# Designing a minibinder for gluconokinase

The target is gluconokinase from Sphingomonadales: MTSAPLVVMGVSGSGKSTLAQALAARLGRRFVEGDACHPPANIVKMAAGVPLTDEDRRPFLDNVAASLCDPALGPAVASCSALKRSYRDRLRARCENLVFVLPYVLPDVLVARMQQRAHFMPLSLLADQLATLERPGNGERAIILDGTVTIARLVAEVESALATLDD

The starting design is a 65-residue minibinder: MPLSAEEFEKLQKEFGKELFKIYKKYKKGEMSSKEFYREVKRLFRELFGEGEDFYFDVMFDYYFN

Modelled complex:
């Protein structure tokens, strides 16, 4: 069985943490919560409403990669939005054979999902993330799925796609 | 009762103020970065309620990723 580390990426409300935890459990791997990898200074900055720079993100991304591909613990499944290709490139540079999984949801479906669970959430927050998202392109090791299907179906589809990538 | 957008913004500002107090303890060497993250999650739950983990995940994703 290929032990490719996985990052479940995507915007808020796309279900990436739920899917990452389900995949980790199904594959018998560790789950890494990417948000826990931020240096505390990043958390303070963002709580003060100050956007992170790419410089701020570099140590965060390095911490995610270190947790994801720890030689002593084996490959993990992480949740990390990883919205820009440059962020994904940095993770791949530090973590061989990394595969990104994107449970893609159309914007209007995502808005409806958010309103069902957190209807007061400003749409501007979601719009900023959607504008930032650079979907994995040709040549990236990535699995893009219909994020509106059940978690069980998504897990099965990821497993099938991983078997194909191994070959 | 669901929070209004105005109530949420008010609590979000309070979260930032209290977070900075926890950060000062971290800077003094009184806690590790892992302990800091756990204290931040505890603060969030205290302000927004134990059943609001969904809000934490959405807001954390917005601010930190």
């Amino acid at each position: 069985m290929t032990s490719a580390p996985l990052v479940v990426m995507g915007v808020s409300g796309s279900g990436k943490s739920t899917l990452a935890q389900a995949l980790a459990a199904r594959l018998g791997r560790r789950f890494v919560e990417g948000d826990a990898c931020h240096p505390p200074a990043n958390i303070v900055k963002m709580a003060a409403g100050v956007p992170l720079t790419d410089e701020d993100r570099r140590p965060f991304l390095d911490n995610v990669a270190a947790s994801l591909c720890d030689p002593a613990l084996g490959p993990a499944v992480a949740s990390c939005s990883a919205l820009k290709r440059s962020y994904r490139d940095r993770l791949r540079a530090r973590c061989e054979n990394l595969v990104f999984v994107l449970p893609y949801v159309l914007p209007d479906v995502l808005v409806a999902r958010m309103q069902q669970r957190a209807h007061f959430m400003p749409l501007s927050l979601l719009a900023d993330q959607l504008a930032t998202l650079e979907r994995p392109g040709n040549g990236e090791r990535a699995i893009i799925l219909d994020g509106t299907v059940t978690i069980a179906r998504l897990v099965a589809e990821v497993e099938s796609a991983l078997a194909t990538l191994d070959d | 009762m669901p929070l209004s957008a105005e109530e949420f913004e008010k609590l979000q500002k309070e979260f930032g103020k209290e977070l900075f107090k926890i950060y000062k303890k971290y800077k003094k060497g009184e806690m590790s970065s892992k302990e800091f993250y756990r204290e931040v999650k505890r603060l969030f739950r205290e302000l927004f309620g134990e059943g609001e983990d969904f809000y934490f995940d959405v807001m954390f994703d917005y601010y930190f990723n």

All structures and outcomes here come from computation, and no affinity has been measured.

## Positions in binder helices 1 and 2

The complex formed with the binder bearing F8A is likely no different in strength from that of the starting design, which remains the working design. The mutation cuts an aromatic side chain in helix 1 down to a methyl group. Neither binder can be placed reliably on the target, so there are no contacts to compare, and Phe8 stays.

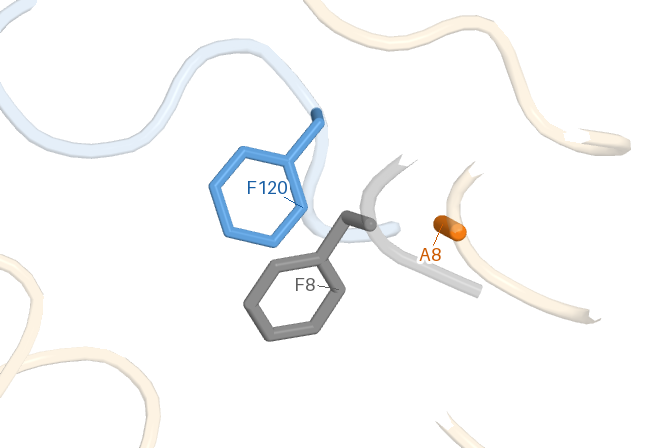
F8A is shown near target Phe120, with the old side chain gray, the new one orange and the target's residues blue, as in all the close-ups. Here and below, any dashes link polar atoms that lie close in one sampled model; some don't hold up in repeat predictions, and the text doesn't count them.

With Y37I, predicted binding goes down relative to the working design. Binder helix 2 trades an aromatic ring and its hydroxyl for a shorter, branched hydrocarbon. The binding arrangement is again uncertain both before and after, so contacts cannot explain the decline. Tyr37 is kept.

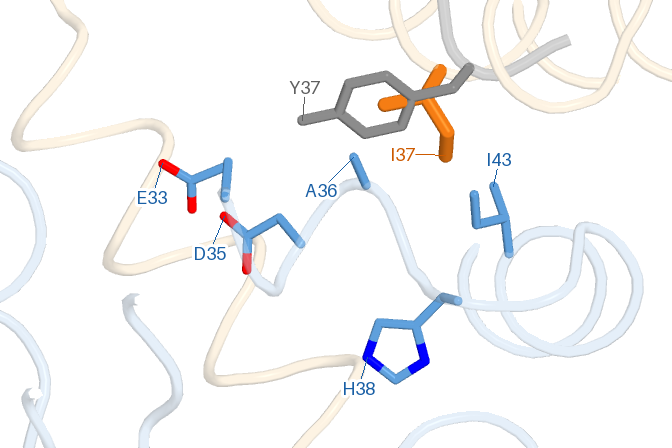
Y37I is shown with target Glu33, Asp35, Ala36, His38 and Ile43.

Given Q12K, the variant is expected to surpass the working design in binding the target, and it takes over that role. The binder now settles into a defined position, yet the new Lys12 in helix 1 makes no consistent contact with the target. The benefit may be indirect, perhaps through the added positive charge or an effect on the helix itself.

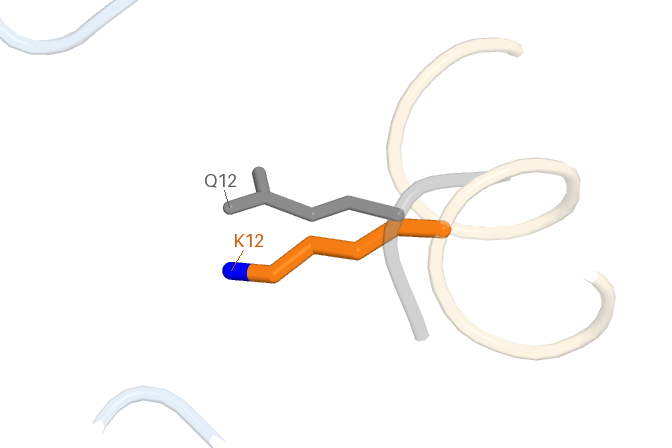
Q12K is shown with no target residue close enough to be drawn.

## Binder helix 1 and the target helix at Pro40

Y23D renders the binder less sticky toward the target than the working design, according to the prediction. Binder Tyr23 lies across target Pro40, Ala41 and Val44, whereas Asp23 reaches only Val44. A short, charged side chain is probably a poor substitute for a broad ring on this nonpolar patch, and the mutation is dropped.

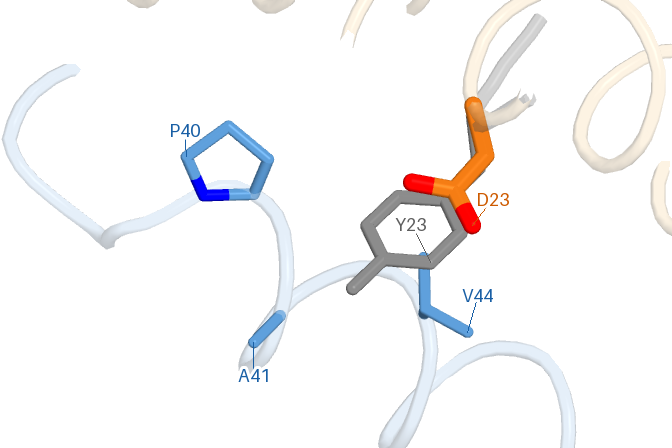
Y23D is shown with target Pro40, Ala41 and Val44.

When Y23I is applied to the working design, modelled binding weakens sharply. The contacts of binder Tyr23 give way to a complex with no reliable arrangement at all. Isoleucine is nonpolar, so hydrophobicity alone is evidently not enough. Both replacements suggest that the reach and flat face of the ring matter, and Tyr23 stays.

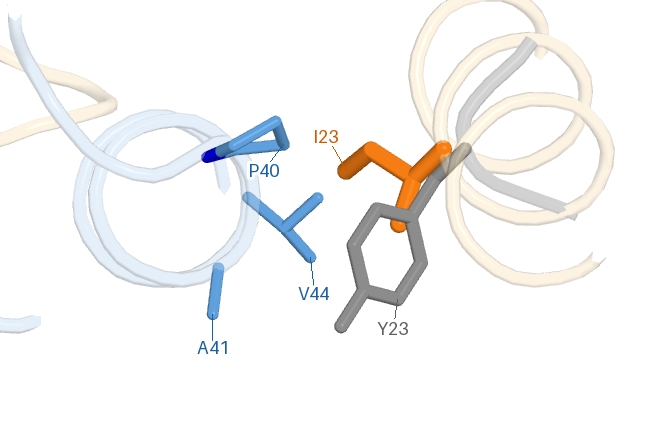
Y23I is shown with target Pro40, Ala41 and Val44, with the variant laid onto the earlier design's pose.

## Binder helix 3 near target Ser12 and Leu125

The complex bearing Y62L is likely tighter than that of the working design. In binder helix 3, Tyr62 touches only target Leu125. Leu62 nestles among target Ser12, Pro122, Leu125 and Leu126, and its backbone forms a hydrogen bond to Ser12. The smaller aliphatic side chain appears to fit this largely nonpolar site more closely.

Contacts also shift elsewhere. Binder Leu3 exchanges side-chain packing against target Phe120 for a hydrogen bond between their backbones, and binder Ala5 meets Phe120. Binder Tyr55 shifts its packing from target Phe120 to His119, while binder Phe8 leaves target Met121. Y62L joins Q12K in the working design.

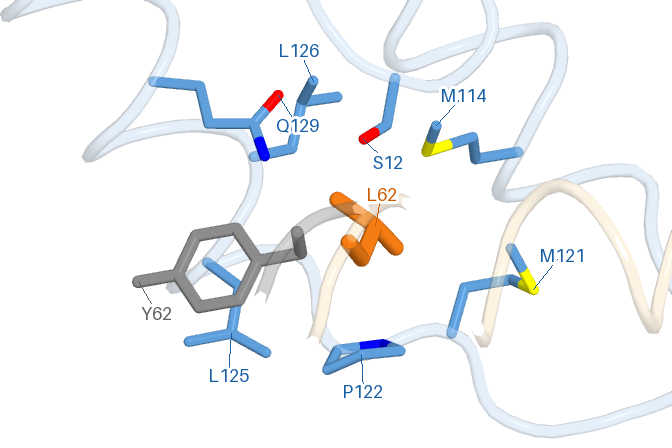
Y62L is shown with target residues including Ser12, Pro122, Leu125 and Leu126.

For L62F, predicted binding goes down against this new working design. Binder Phe62 touches target Met121 and Leu125 but gives up Ser12, Pro122 and Leu126. The hydrogen bonds from binder Leu3 and Tyr55 to the backbone of target Phe120 disappear too. Phenylalanine has no hydroxyl, so the ring itself may be what fits poorly in both aromatic versions. Leu62 is retained.

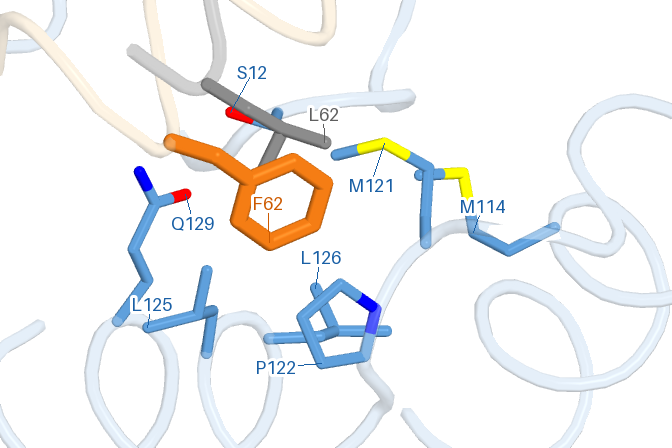
L62F is shown with target residues including Ser12, Met121, Pro122, Leu125 and Leu126.

## Binder helix 2 and target Ile43

Given V40W, the variant is expected to fall far short of the working design. Binder Val40 rests against target Ile43, and with tryptophan in its place the binder no longer docks in a dependable way. The large indole may simply not fit a space suited to valine. The mutation is discarded.

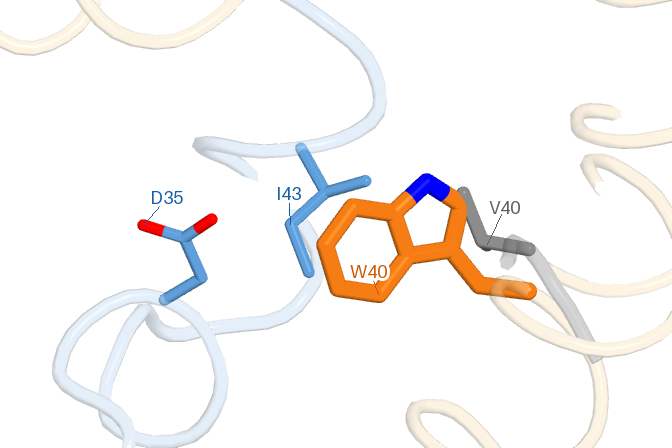
V40W is shown with target Asp35 and Ile43.

V40Q is predicted to make the binder much less sticky than the working design. The nonpolar contact between binder Val40 and target Ile43 again gives way to an uncertain complex. Glutamine is longer than valine and carries an amide that is costly to bury without partners. Together, these variants suggest a need for a compact nonpolar side chain, so Val40 remains.

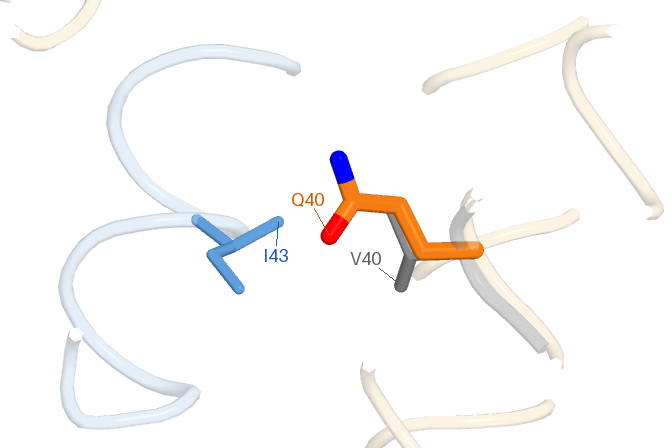
V40Q is shown with target Ile43.

When F36N is applied, binding should be far weaker than with the working design. Binder Phe36, one helical turn from Val40, sits against target Pro40 and Ile43. With asparagine, no trustworthy placement is found. A small polar amide presumably cannot replace the ring's nonpolar surface, and the mutation is left behind.

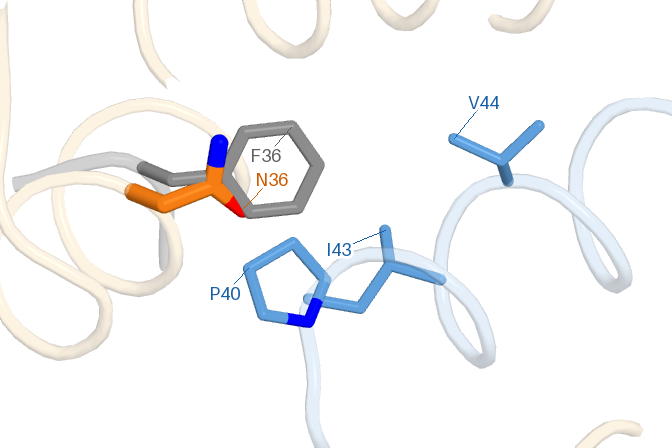
F36N is shown with target Pro40, Ile43 and Val44.

The complex bearing F36Y is likely much looser than that of the working design. Only a hydroxyl is added, yet the binder loses the defined position in which its Phe36 meets target Pro40 and Ile43. The hydroxyl may lack room or a hydrogen-bonding partner. Both replacements bring polarity to a site that seems to favor pure hydrocarbon, and Phe36 is kept.

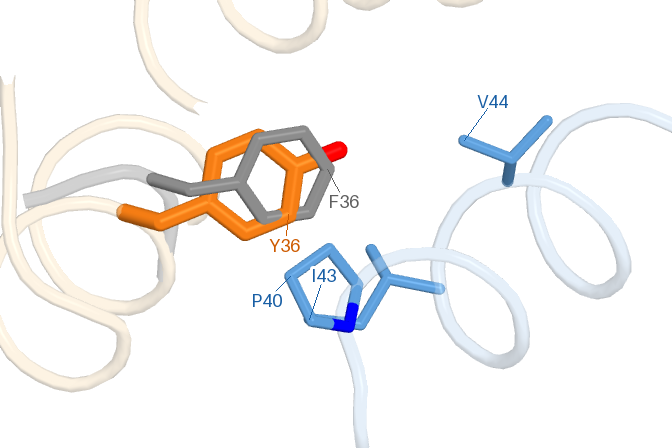
F36Y is shown with target Pro40, Ile43 and Val44.

## Binder helix 3 around target Pro122

With L62I, computed binding goes down relative to the working design. Like phenylalanine, binder Ile62 touches target Met121 and Leu125 and loses Ser12, Pro122 and Leu126. Binder Val58 gains target Met114, but binder Leu3 loses its backbone bond to target Phe120, and binder Asp57 approaches the like charges of target Glu33 and Asp35.

Isoleucine and leucine are isomers that branch at different points. Shape, as well as size, therefore seems to govern this position, and Leu62 stays.

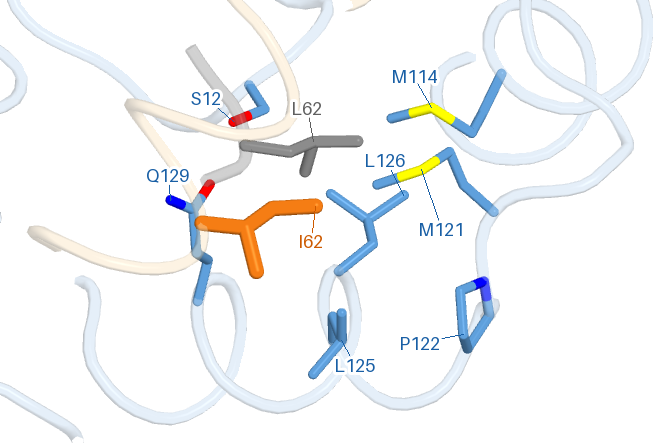
L62I is shown with target residues including Ser12, Met121, Pro122, Leu125 and Leu126.

Given M59L, the variant is expected to outperform the working design. In binder helix 3, Met59 touches target Met121 and Pro122, while Leu59 keeps only Pro122, so added contact does not explain the gain. Leucine is less flexible than methionine and may lose less freedom on binding. M59L is carried forward.

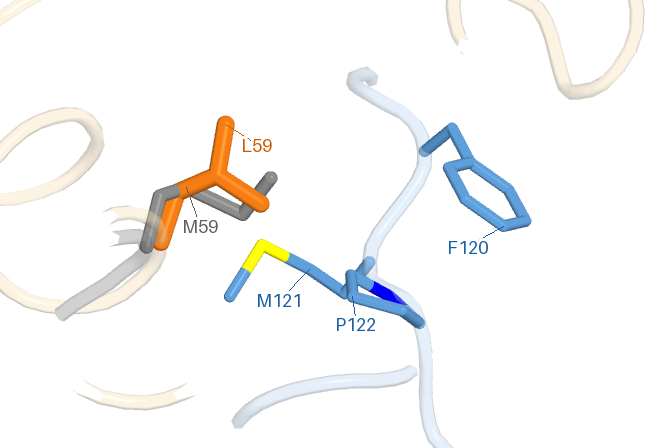
M59L is shown with target Phe120, Met121 and Pro122.

## Binder helix 1 near target Val44

F20I renders the binder stickier than the working design in the prediction. Binder Phe20 has no lasting contact with the target, and Ile20 only grazes target Val44. Elsewhere, the backbone of binder Leu3 gains a hydrogen bond to target His119, while binder Phe15 leaves target Ala47. The gain may reflect a small adjustment in how the binder sits, more than the light touch on Val44. The working design now includes F20I.

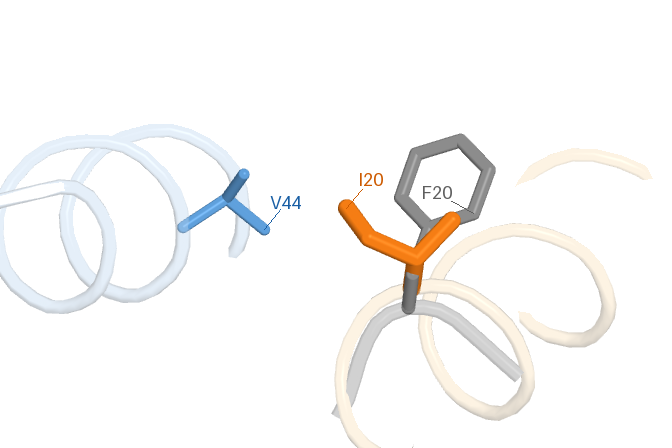
F20I is shown with target Val44.

## Binder helix 3 and the target loop around Phe120

When D57K is applied, binding should fall well below that of the working design. Neither aspartate nor lysine at this helix 3 position holds a steady contact with the target, so the effect is probably indirect. Binder Glu52 loses its salt bridge to target Arg117, and binder Leu3 loses its bond to target His119. Binder Pro2 slips from target Ala118 to His119, and new packing appears at target Ile43 and Asp35.

Reversing the charge may disturb the binder's seating against this loop, although the contacts do not show how. Asp57 is retained.

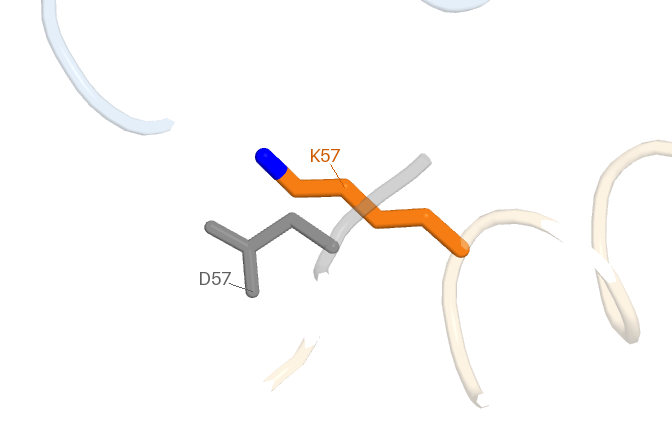
D57K is shown with the old binder laid onto the new pose and no target residue close enough to be drawn.

The complex bearing Y55L is likely far looser than that of the working design. Binder Tyr55 lies against target His119, Phe120 and Met121 and hydrogen-bonds to the backbone of Phe120. Leu55, lacking both ring and hydroxyl, keeps only the packing against Phe120.

Binder Leu3 also loses its hydrogen bonds to target His119 and Phe120, and binder Pro2 leaves target Ala118. New contacts, including a backbone bond from binder Val58 to target Ser12, apparently do not compensate. Tyr55 seems to help hold the binder along the whole loop, and it stays.

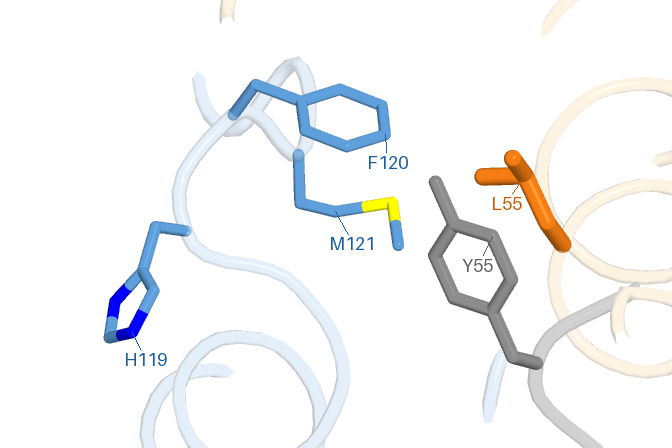
Y55L is shown with target His119, Phe120 and Met121.

## The whole interface

The best design combines Q12K, F20I, M59L and Y62L. It is predicted to bind far better than the starting design, with a confidently modelled interface.

Its sequence is: MPLSAEEFEKLKKEFGKELIKIYKKYKKGEMSSKEFYREVKRLFRELFGEGEDFYFDVLFDLYFN

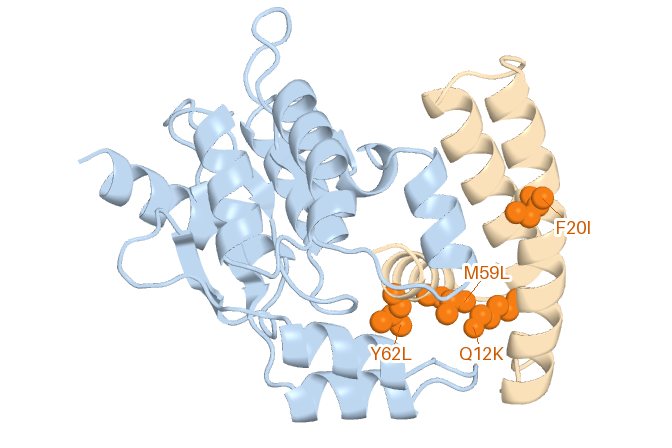
The whole final complex is shown with the target pale blue, the binder pale orange and the side chains that differ from the start as orange spheres.

The predictions favor a binder that covers the nonpolar patch at target Pro40, Ala41, Ile43 and Val44 with well-matched side chains: a broad tyrosine ring at binder position 23, phenylalanine at 36 and a compact valine at 40. Around target Pro122, Leu125 and Leu126, they favor leucine at binder positions 59 and 62. Along the target loop from Arg117 to Met121, they favor Tyr55 of the binder, which offers both packing and a hydrogen bond, accompanied by backbone hydrogen bonds from binder Leu3.

Polar contacts complete the model. Binder Tyr37 hydrogen-bonds to target Glu33, and binder Lys41, Glu52 and Asp61 form salt bridges with target Glu33, Arg117 and Lys16, respectively, although no variant tests those charged binder residues. Binder Lys12, Ile20 and Asp57 are also preferred, despite little or no direct contact.

The predictions argue against shorter side chains at binder positions 23, 37 and 55, polar groups at 36, bulky or polar residues at 40, rings or isoleucine at 62, and lysine at 57.